# Mutational analysis of an antibody Fv designed against small nuclear ribonucleoprotein E

Target, small nuclear ribonucleoprotein E: MTYKTENVRKFNLLPINVLFRCLVNKSRIQVWLRDNVNLRIEGTLLGFDEHFNLVLDDAERVEKHKARKMLGRTFVKGESLILVRSIDGASVA

Starting Fv: VH: EVQLVESGGGLVQPGGSLRLSCAASGFTSFLSRYHWVRQAPGKGLEWVASIHPYFDYTSYADSVKGRFTISADTSKNTAYLQMNSLRAEDTAVYYCARDKLYNIGGGVYSFLPYLAYWGQGTLVTVSS VL: DIQMTQSPSSLSASVGDRVTITCRASQSIGYNLAWYQQKPGKAPKLLIYSANILQSGVPSRFSGSRSGTDFTLTISSLQPEDFATYYCQQADPKTATFGQGTKVEIK

In silico complex, binder last:
């Protein structure tokens, strides 16, 4: 039983802590996608799982040189993620 | 099967201290938190504190901030509530509870505290 | 701070009656609300989460609904085992805020 707890500790590395902080603070986040480097999705993090699958609310599709597109509530597969960062309170340059 | 067992309640004088324990079994998710919820005799439920043991994130009700400290020992599957500077109004049954993650779509779990698992409670009496 | 105002504080009803309990949030909380049942001398039991989803093992006579910041727990046909106190709870990632409770008495 204790060894299951230690394995969960290893799973709790820095990236998952970032997601947790964004969730508790209701931060708006930007996600970068492995399969489309020109596409960003921005939204408020509602939840995640141990595989970094995400659910975002009030999500927007952001592409270089295109108008933003409102997506509403959006699922993002963890296997597609490169990067997640908070954009709360400031424009991310 | 998830089980929670509280211990450490008792009679204490105002200004005194007690440490409550909540022993948990059956939990495998690192996203689940411990909560303390208290109930004064004949009164309603009052959330007191929570800890997410793997993110080291704690929250407290205003009524106990600065006096109570929640902690957890993941190697023992146990949470603690250190209660200092106790007052008569802290007299209550103290429940340990844990949230169960609920699917909000796409297989993703909510991080909201829906308290699905409760212990039996332990009585703390603060009296001269 | 979000306040949860629960009404009525108590009610009496007969077996078979439709019972309605209301909880009002002081601000918008979306669907982030749970309902609990507590029988004398026992720990609370989760009935409904996310405003309108039944927890596993809860009888279908219980239901929840939302209209803006007003939330309702309904028991469609009151049974003798439903004598209890019911609490709403606002669910937030940081905190949990309970309403004052509603005592449901049979007869």
């Amino acid at each position: 039983m204790t060894y299951k707890t230690e394995n969960v500790r290893k799973f709790n590395l820095l990236p998952i802590n970032v997601l947790f902080r964004c969730l508790v603070n209701k931060s708006r986040i930007q996600v970068w996608l492995r399969d489309n480097v020109n596409l960003r999705i921005e939204g408020t993090l509602l939840g995640f799982d141990e595989h970094f699958n995400l659910v975002l609310d009030d999500a927007e599709r952001v592409e270089k040189h295109k108008a933003r597109k409102m997506l509403g509530r959006t699922f993002v597969k963890g296997e597609s993620l490169i990067l997640v960062r908070s954009i709360d309170g400031a424009s991310v340059a | 099967e998830v089980q929670l067992v509280e211990s450490g309640g008792g009679l204490v004088q105002p200004g005194g201290s007690l440490r409550l324990s909540c022993a948990a079994s059956g939990f495998t998710s690192f996203l689940s938190r411990y909560h303390w919820v208290r109930q004064a005799p004949g009164k309603g439920l009052e959330w007191v504190a929570s800890i997410h043991p793997y993110f080291d994130y704690t929250s407290y009700a205003d009524s106990v901030k600065g006096r109570f400290t929640i902690s957890a020992d993941t190697s023992k599957n146990t949470a603690y509530l250190q209660m200092n500077s106790l007052r008569a109004e802290d007299t209550a049954v103290y429940y340990c509870a844990r949230d169960k993650l609920y699917n909000i779509g796409g297989g993703v779990y909510s991080f909201l505290p829906y308290l699905a698992y409760w212990g039996q409670g332990t009585l703390v009496t603060v009296s001269s | 701070d979000i306040q949860m105002t629960q009404s009525p504080s108590s009610l009496s009803a007969s077996v078979g009656d439709r019972v309605t309990i209301t909880c009002r949030a002081s601000q918008s909380i979306g669907y982030n609300l749970a309902w609990y049942q507590q029988k004398p001398g026992k720990a609370p039991k989760l009935l409904i989460y996310s405003a309108n989803i039944l927890q596993s093992g809860v009888p279908s006579r219980f239901s929840g609904s939302r209209s803006g910041t007003d939330f309702t727990l309904t028991i469609s046909s009151l049974q003798p085992e439903d004598f209890a106190t019911y609490y709403c709870q606002q669910a937030d990632p940081k905190t949990a805020t309970f309403g004052q409770g509603t005592k449901v008495e049979i007869k």

The site combines a target helix bearing I16, F20, L23 and V24, strands bearing L46, F48 and V55, and the loop residues K26 and E50. Initially, CDR-H2 lies against the helix, CDR-H3 reaches across to the strands, and CDR-L3 meets target V24 and K26. Antibody numbering is sequential along each chain. All structures and binding effects are computed rather than measured.

## Step 1: heavy-chain I104L

In the model, heavy-chain I104L renders the binder less sticky toward the target. The original CDR-H3 isoleucine rests against target L46, whereas the leucine variant has no reliable pose. This contact does not explain why moving a methyl branch matters. The starting design remains the running best.

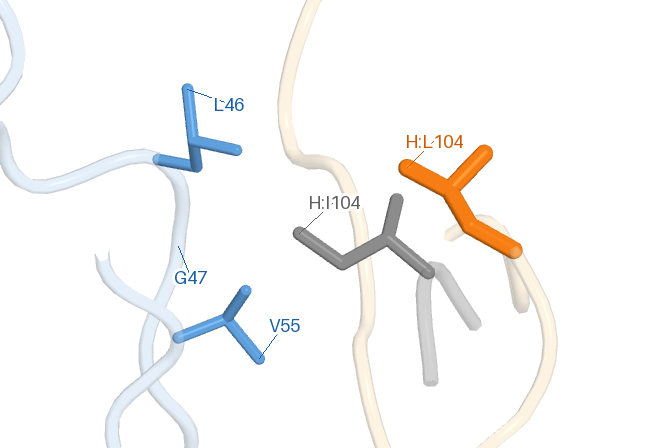
Heavy-chain I104L overlaid on the earlier pose, with the old side chain gray, the new one orange, and target L46, G47 and V55 blue. In every panel, a dashed line is a polar contact in that particular model; the description keeps to bonds found in a majority of the models.

## Step 2: heavy-chain L31M, D99N and V108A

Together, heavy-chain L31M, D99N and V108A decrease predicted affinity. Of the replaced residues, only V108 makes steady contact, covering target G47, F48, N53 and V55. The variant cannot be placed with confidence, and the cause cannot be assigned to one mutation. The set is dropped.

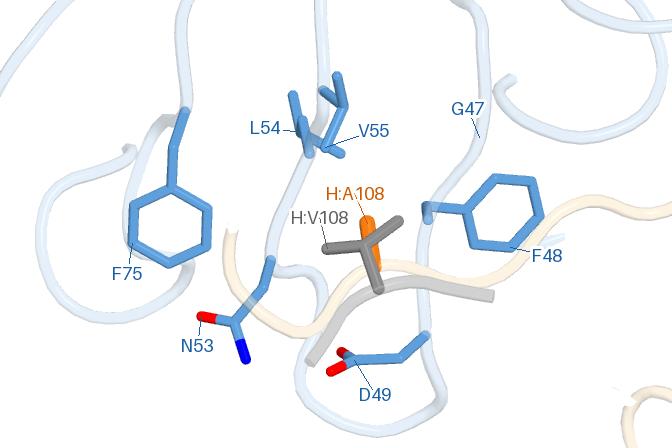
Heavy-chain V108A near target G47, F48, N53 and V55.

## Step 3: heavy-chain H52Y, I104L and Y109L

With heavy-chain H52Y, I104L and Y109L, binding is expected to improve greatly. In CDR-H2, Y52 keeps target F20 and adds V24. In CDR-H3, L104 spans target L46 and V55, while L109 leaves target D49 and grazes G47 and F48. Light-chain K94 gains a hydrogen bond to target N25, and heavy-chain F30 loses target F11.

Broader nonpolar coverage may underlie the gain, although no mutation can be credited individually. Since I104L alone fares worse, its effect appears to depend on its companions. This variant becomes the running best.

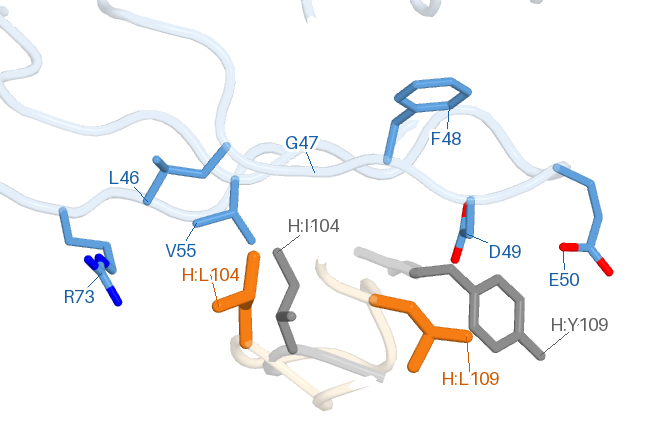
Heavy-chain I104L and Y109L beside target L46, G47, F48, D49 and V55.

## Step 4: heavy-chain Y54R, F55L and S110H

Once heavy-chain Y54R, F55L and S110H are in place, the binder is predicted to bind more loosely. L55 retains target I16 and F20 but loses N17, while R54 and H110 give up marginal contacts with target V8 and L46. Heavy-chain Y52 and Y57 also leave target V24. Thinner packing on the helix is a plausible cause, and the set is discarded.

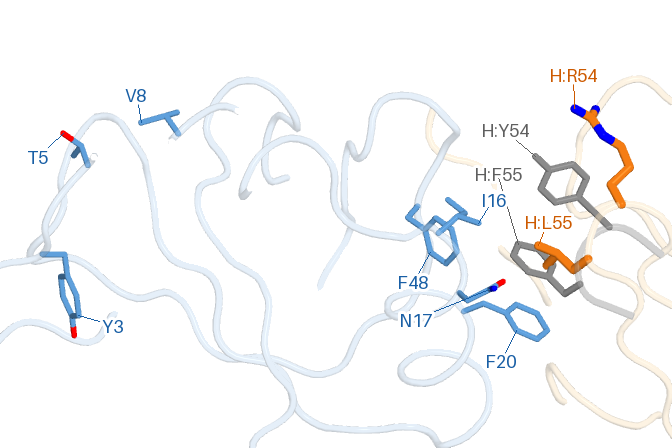
Heavy-chain F55L and Y54R with target V8, I16, N17 and F20.

## Step 5: heavy-chain R33G

Heavy-chain R33G makes the modelled binder stickier. Neither residue at this CDR-H1 position contacts the target steadily, so the effect is presumably indirect. Removing a long, charged side chain may let CDR-H2 settle: heavy-chain F55 now reaches target F48 and heavy-chain D56 forms a backbone hydrogen bond with target R21, although heavy-chain Y52 loses target V24. R33G is carried forward.

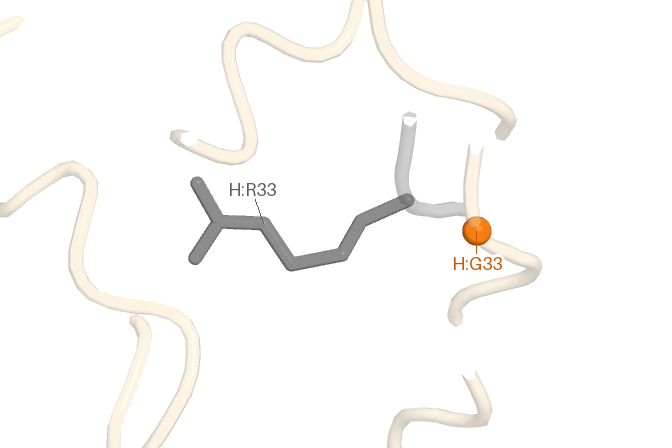
Heavy-chain R33G, with no target residue close enough to be drawn.

## Step 6: heavy-chain Y54H, G107R and V108W

The combination of heavy-chain Y54H, G107R and V108W lowers computed affinity. W108 keeps target V55 and F75 but loses G47, F48 and N53, suggesting that an indole is too bulky to sit where valine does. H54 only brushes the helix, where tyrosine lies against target I16, and R107 finds no steady partner. The running best is unchanged.

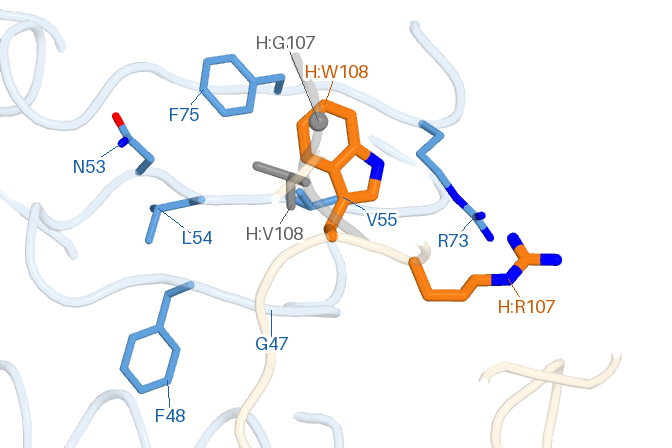
Heavy-chain V108W and G107R near target G47, F48, N53, V55 and F75.

## Step 7: heavy-chain F111Y

Heavy-chain F111Y is expected to leave binding about the same. This CDR-H3 ring still contacts target F20 and F48, and tyrosine adds a hydrogen bond to the F48 backbone while losing target L23. The polar gain may simply offset the lost packing. Phenylalanine is retained.

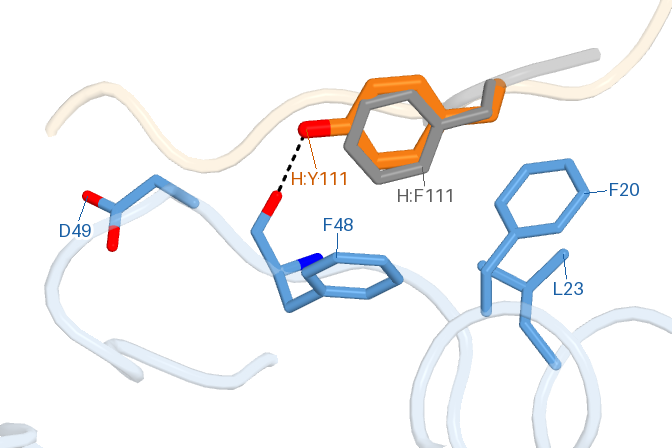
Heavy-chain F111Y among target F20, L23 and F48.

## Step 8: heavy-chain Y52I

Once it carries heavy-chain Y52I, the binder holds the target more loosely in the prediction. Both side chains contact target F20, but heavy-chain Y57 loses target R21. A branched aliphatic group may support the surrounding loop less well than tyrosine, which stays.

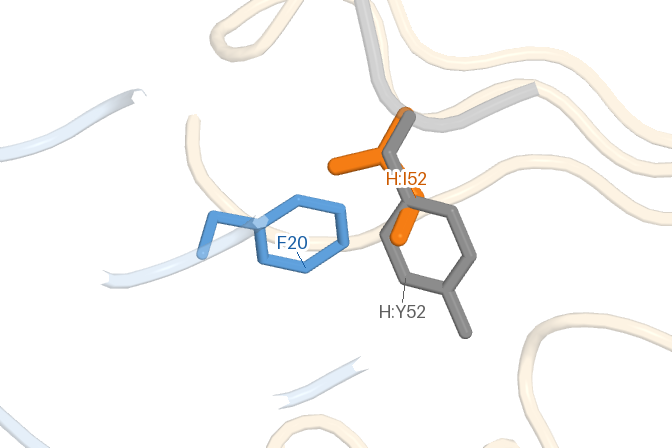
Heavy-chain Y52I beside target F20, with the old binder overlaid on the new pose.

## Step 9: light-chain D92G

Light-chain D92G leaves the modelled binder less sticky. The CDR-L3 aspartate forms a salt bridge with target K26, and glycine offers no replacement. The charge pair therefore appears useful, and D92 is kept.

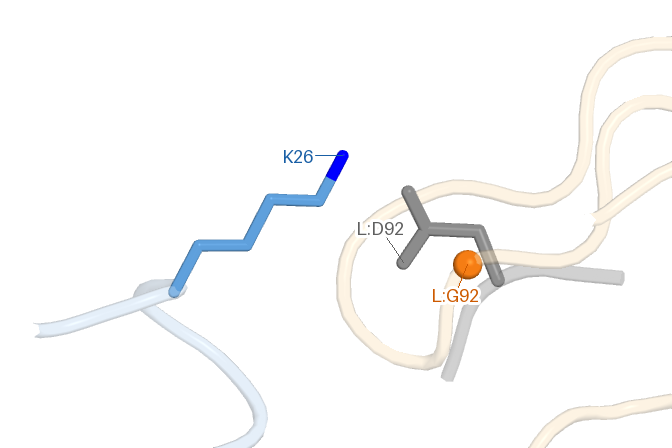
Light-chain D92G opposite target K26.

## Step 10: heavy-chain L104I, V108G and L109A

Jointly, heavy-chain L104I, V108G and L109A reduce predicted affinity. The pose shifts, and I104 moves from target L46 toward F48, N53 and L54 while keeping V55. G108 makes no steady contact, and position 109 loses the backbone-to-backbone hydrogen bond to target F48 present in the running best. Trimming CDR-H3 this far may disturb its alignment with the strand. The set is dropped.

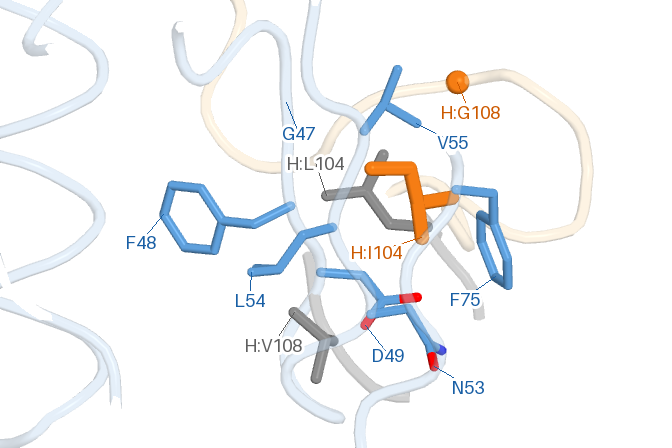
Heavy-chain L104I and V108G near target F48, N53, L54 and V55, with the old binder overlaid on the new pose.

## Step 11: light-chain P93R

If light-chain P93R were made, the model suggests that binding would be compromised. Arginine keeps target V24 and adds L23, but brings a positive charge close to target K26, and light-chain K94 slips off V24. Repulsion probably outweighs the added packing. Proline is retained.

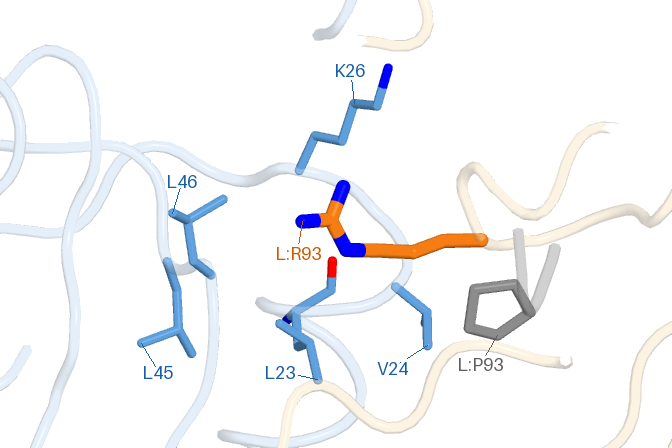
Light-chain P93R near target L23, V24 and K26, with the old binder overlaid on the new pose.

## Step 12: heavy-chain N103D, V108G and S110N

With heavy-chain N103D, V108G and S110N installed, predicted binding is far looser. G108 only skims target V55 and F75, N110 settles against target G47, and position 103 remains out of contact. As in step 10, a variant with glycine at 108 shifts the pose, hinting that a side chain there helps seat the loop. None of the mutations is kept.

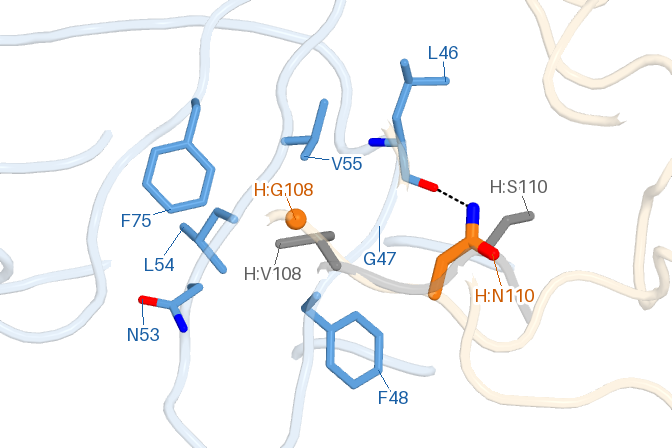
Heavy-chain V108G and S110N with target G47, F48, V55 and F75.

## Step 13: heavy-chain F55Y and L104I, light-chain P93N

Heavy-chain F55Y and L104I with light-chain P93N render the binder much less sticky in the model. The replaced residues contact the target around F20, L46 and V24, respectively, so all three contacting loops are altered at once. No dependable pose emerges, leaving the cause unresolved. The running best stands.

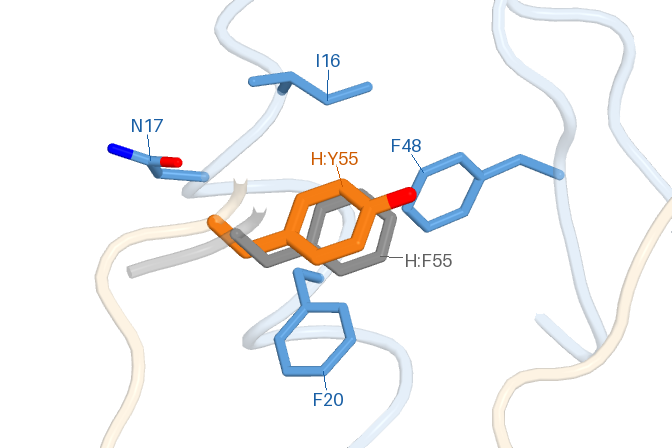
Heavy-chain F55Y near target I16, N17, F20 and F48.

## Step 14: heavy-chain L104M and F111V, light-chain K94V

Heavy-chain L104M and F111V with light-chain K94V decrease computed affinity. M104 keeps target V55 but loses L46, V111 preserves the phenylalanine's partners, and V94 cannot hydrogen-bond to target N25. Heavy-chain D56 and Y57 both release target R21. New contacts elsewhere, including light-chain Y31 with target R73, apparently fail to compensate, and the set is discarded.

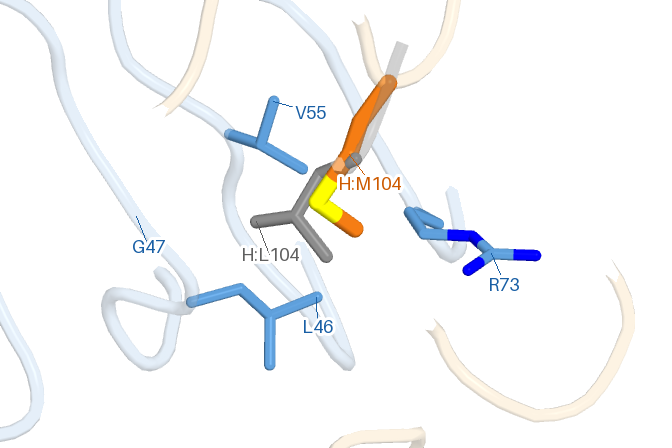
Heavy-chain L104M with target L46, V55 and R73.

## Step 15: heavy-chain Y52F and F55Y, light-chain P93I

Binding is expected to suffer with heavy-chain Y52F and F55Y plus light-chain P93I. Both aromatic positions keep their partners, and I93 adds target F20 and L23 to V24. The contacts do not explain the decline, though a hydroxyl at 55 could be costly among largely nonpolar neighbors. The mutations are not retained.

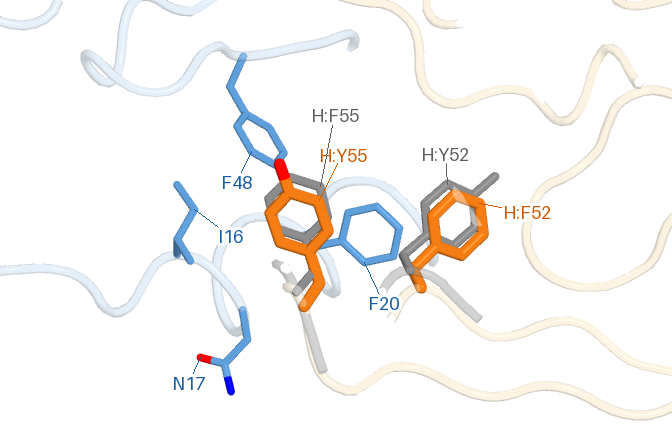
Heavy-chain F55Y and Y52F beside target I16, N17, F20 and F48.

## Step 16: heavy-chain V108A

Once heavy-chain V108A is introduced, the binder is predicted to bind more tightly. Alanine keeps target F48 and V55 while giving up G47, N53 and F75, and heavy-chain F55 gains a backbone hydrogen bond to target R21. In this background, a methyl group may allow closer seating while still providing the anchor that glycine lacks. V108A joins the running best.

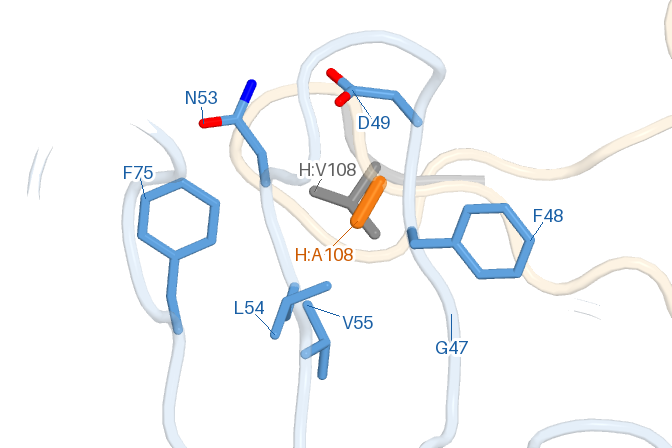
Heavy-chain V108A against target F48 and V55.

## Step 17: heavy-chain L31M, D99N and L115F

Heavy-chain L31M, D99N and L115F together make the modelled binder stickier. In CDR-H1, flexible M31 lies against target E50, which leucine only grazes. Positions 99 and 115 remain out of contact and could act through CDR-H3 conformation. Heavy-chain F55 loses its hydrogen bond to target R21 and heavy-chain F111 loses target L23, so the contacts explain the gain only partly. The set is kept, and the design now includes every mutation rejected in step 2.

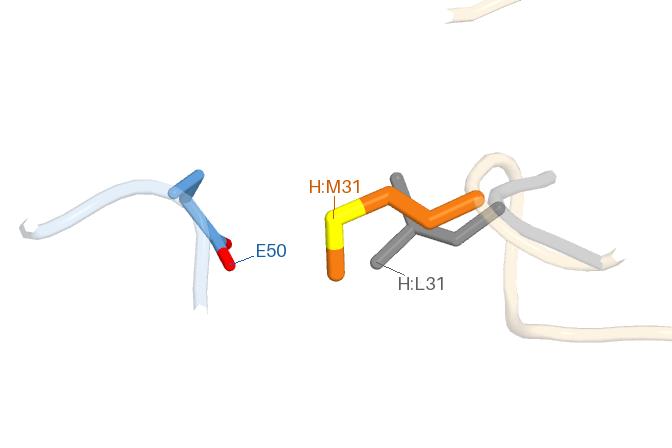
Heavy-chain L31M beside target E50.

## Final design and target preferences

The step 17 variant is the best overall, with a confidently modelled interface and far better predicted binding than the start. It carries heavy-chain L31M, R33G, H52Y, D99N, I104L, V108A, Y109L and L115F.

Final Fv: VH: EVQLVESGGGLVQPGGSLRLSCAASGFTSFMSGYHWVRQAPGKGLEWVASIYPYFDYTSYADSVKGRFTISADTSKNTAYLQMNSLRAEDTAVYYCARNKLYNLGGGALSFLPYFAYWGQGTLVTVSS VL: DIQMTQSPSSLSASVGDRVTITCRASQSIGYNLAWYQQKPGKAPKLLIYSANILQSGVPSRFSGSRSGTDFTLTISSLQPEDFATYYCQQADPKTATFGQGTKVEIK

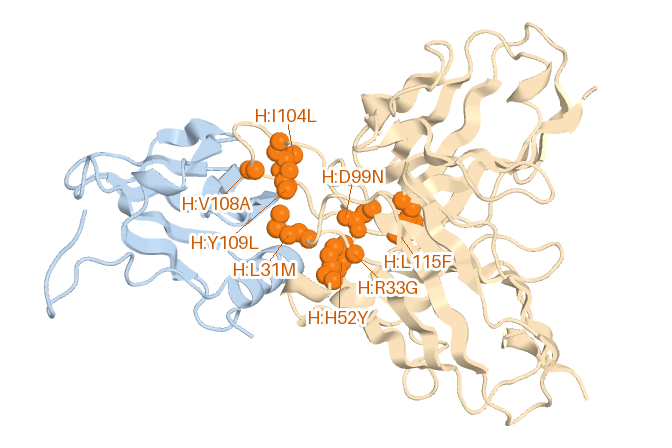
The final complex, with the target pale blue, the binder pale orange, and side chains that differ from the start as orange spheres.

The predictions favor aromatic packing around target F20 and F48, supplied by heavy-chain Y52, F55, Y57 and F111, with tyrosine tolerated at 111. Along the strands, they favor compact aliphatic residues: heavy-chain L104 over target L46 and V55, A108 against target F48 and V55, and L109 pairing its backbone with target F48. Light-chain D92 supplies a negative charge for target K26, while light-chain P93 and K94 cover target V24 and K94 hydrogen-bonds to target N25. Away from the interface, glycine is preferred to arginine at heavy-chain 33.

The predictions disfavor isoleucine at heavy-chain 52, loss of the light-chain D92 carboxylate, and arginine at light-chain 93, close to target K26. Glycine or tryptophan at heavy-chain 108 and leucine or tyrosine at heavy-chain 55 also appear best avoided, although these are tested only in combinations.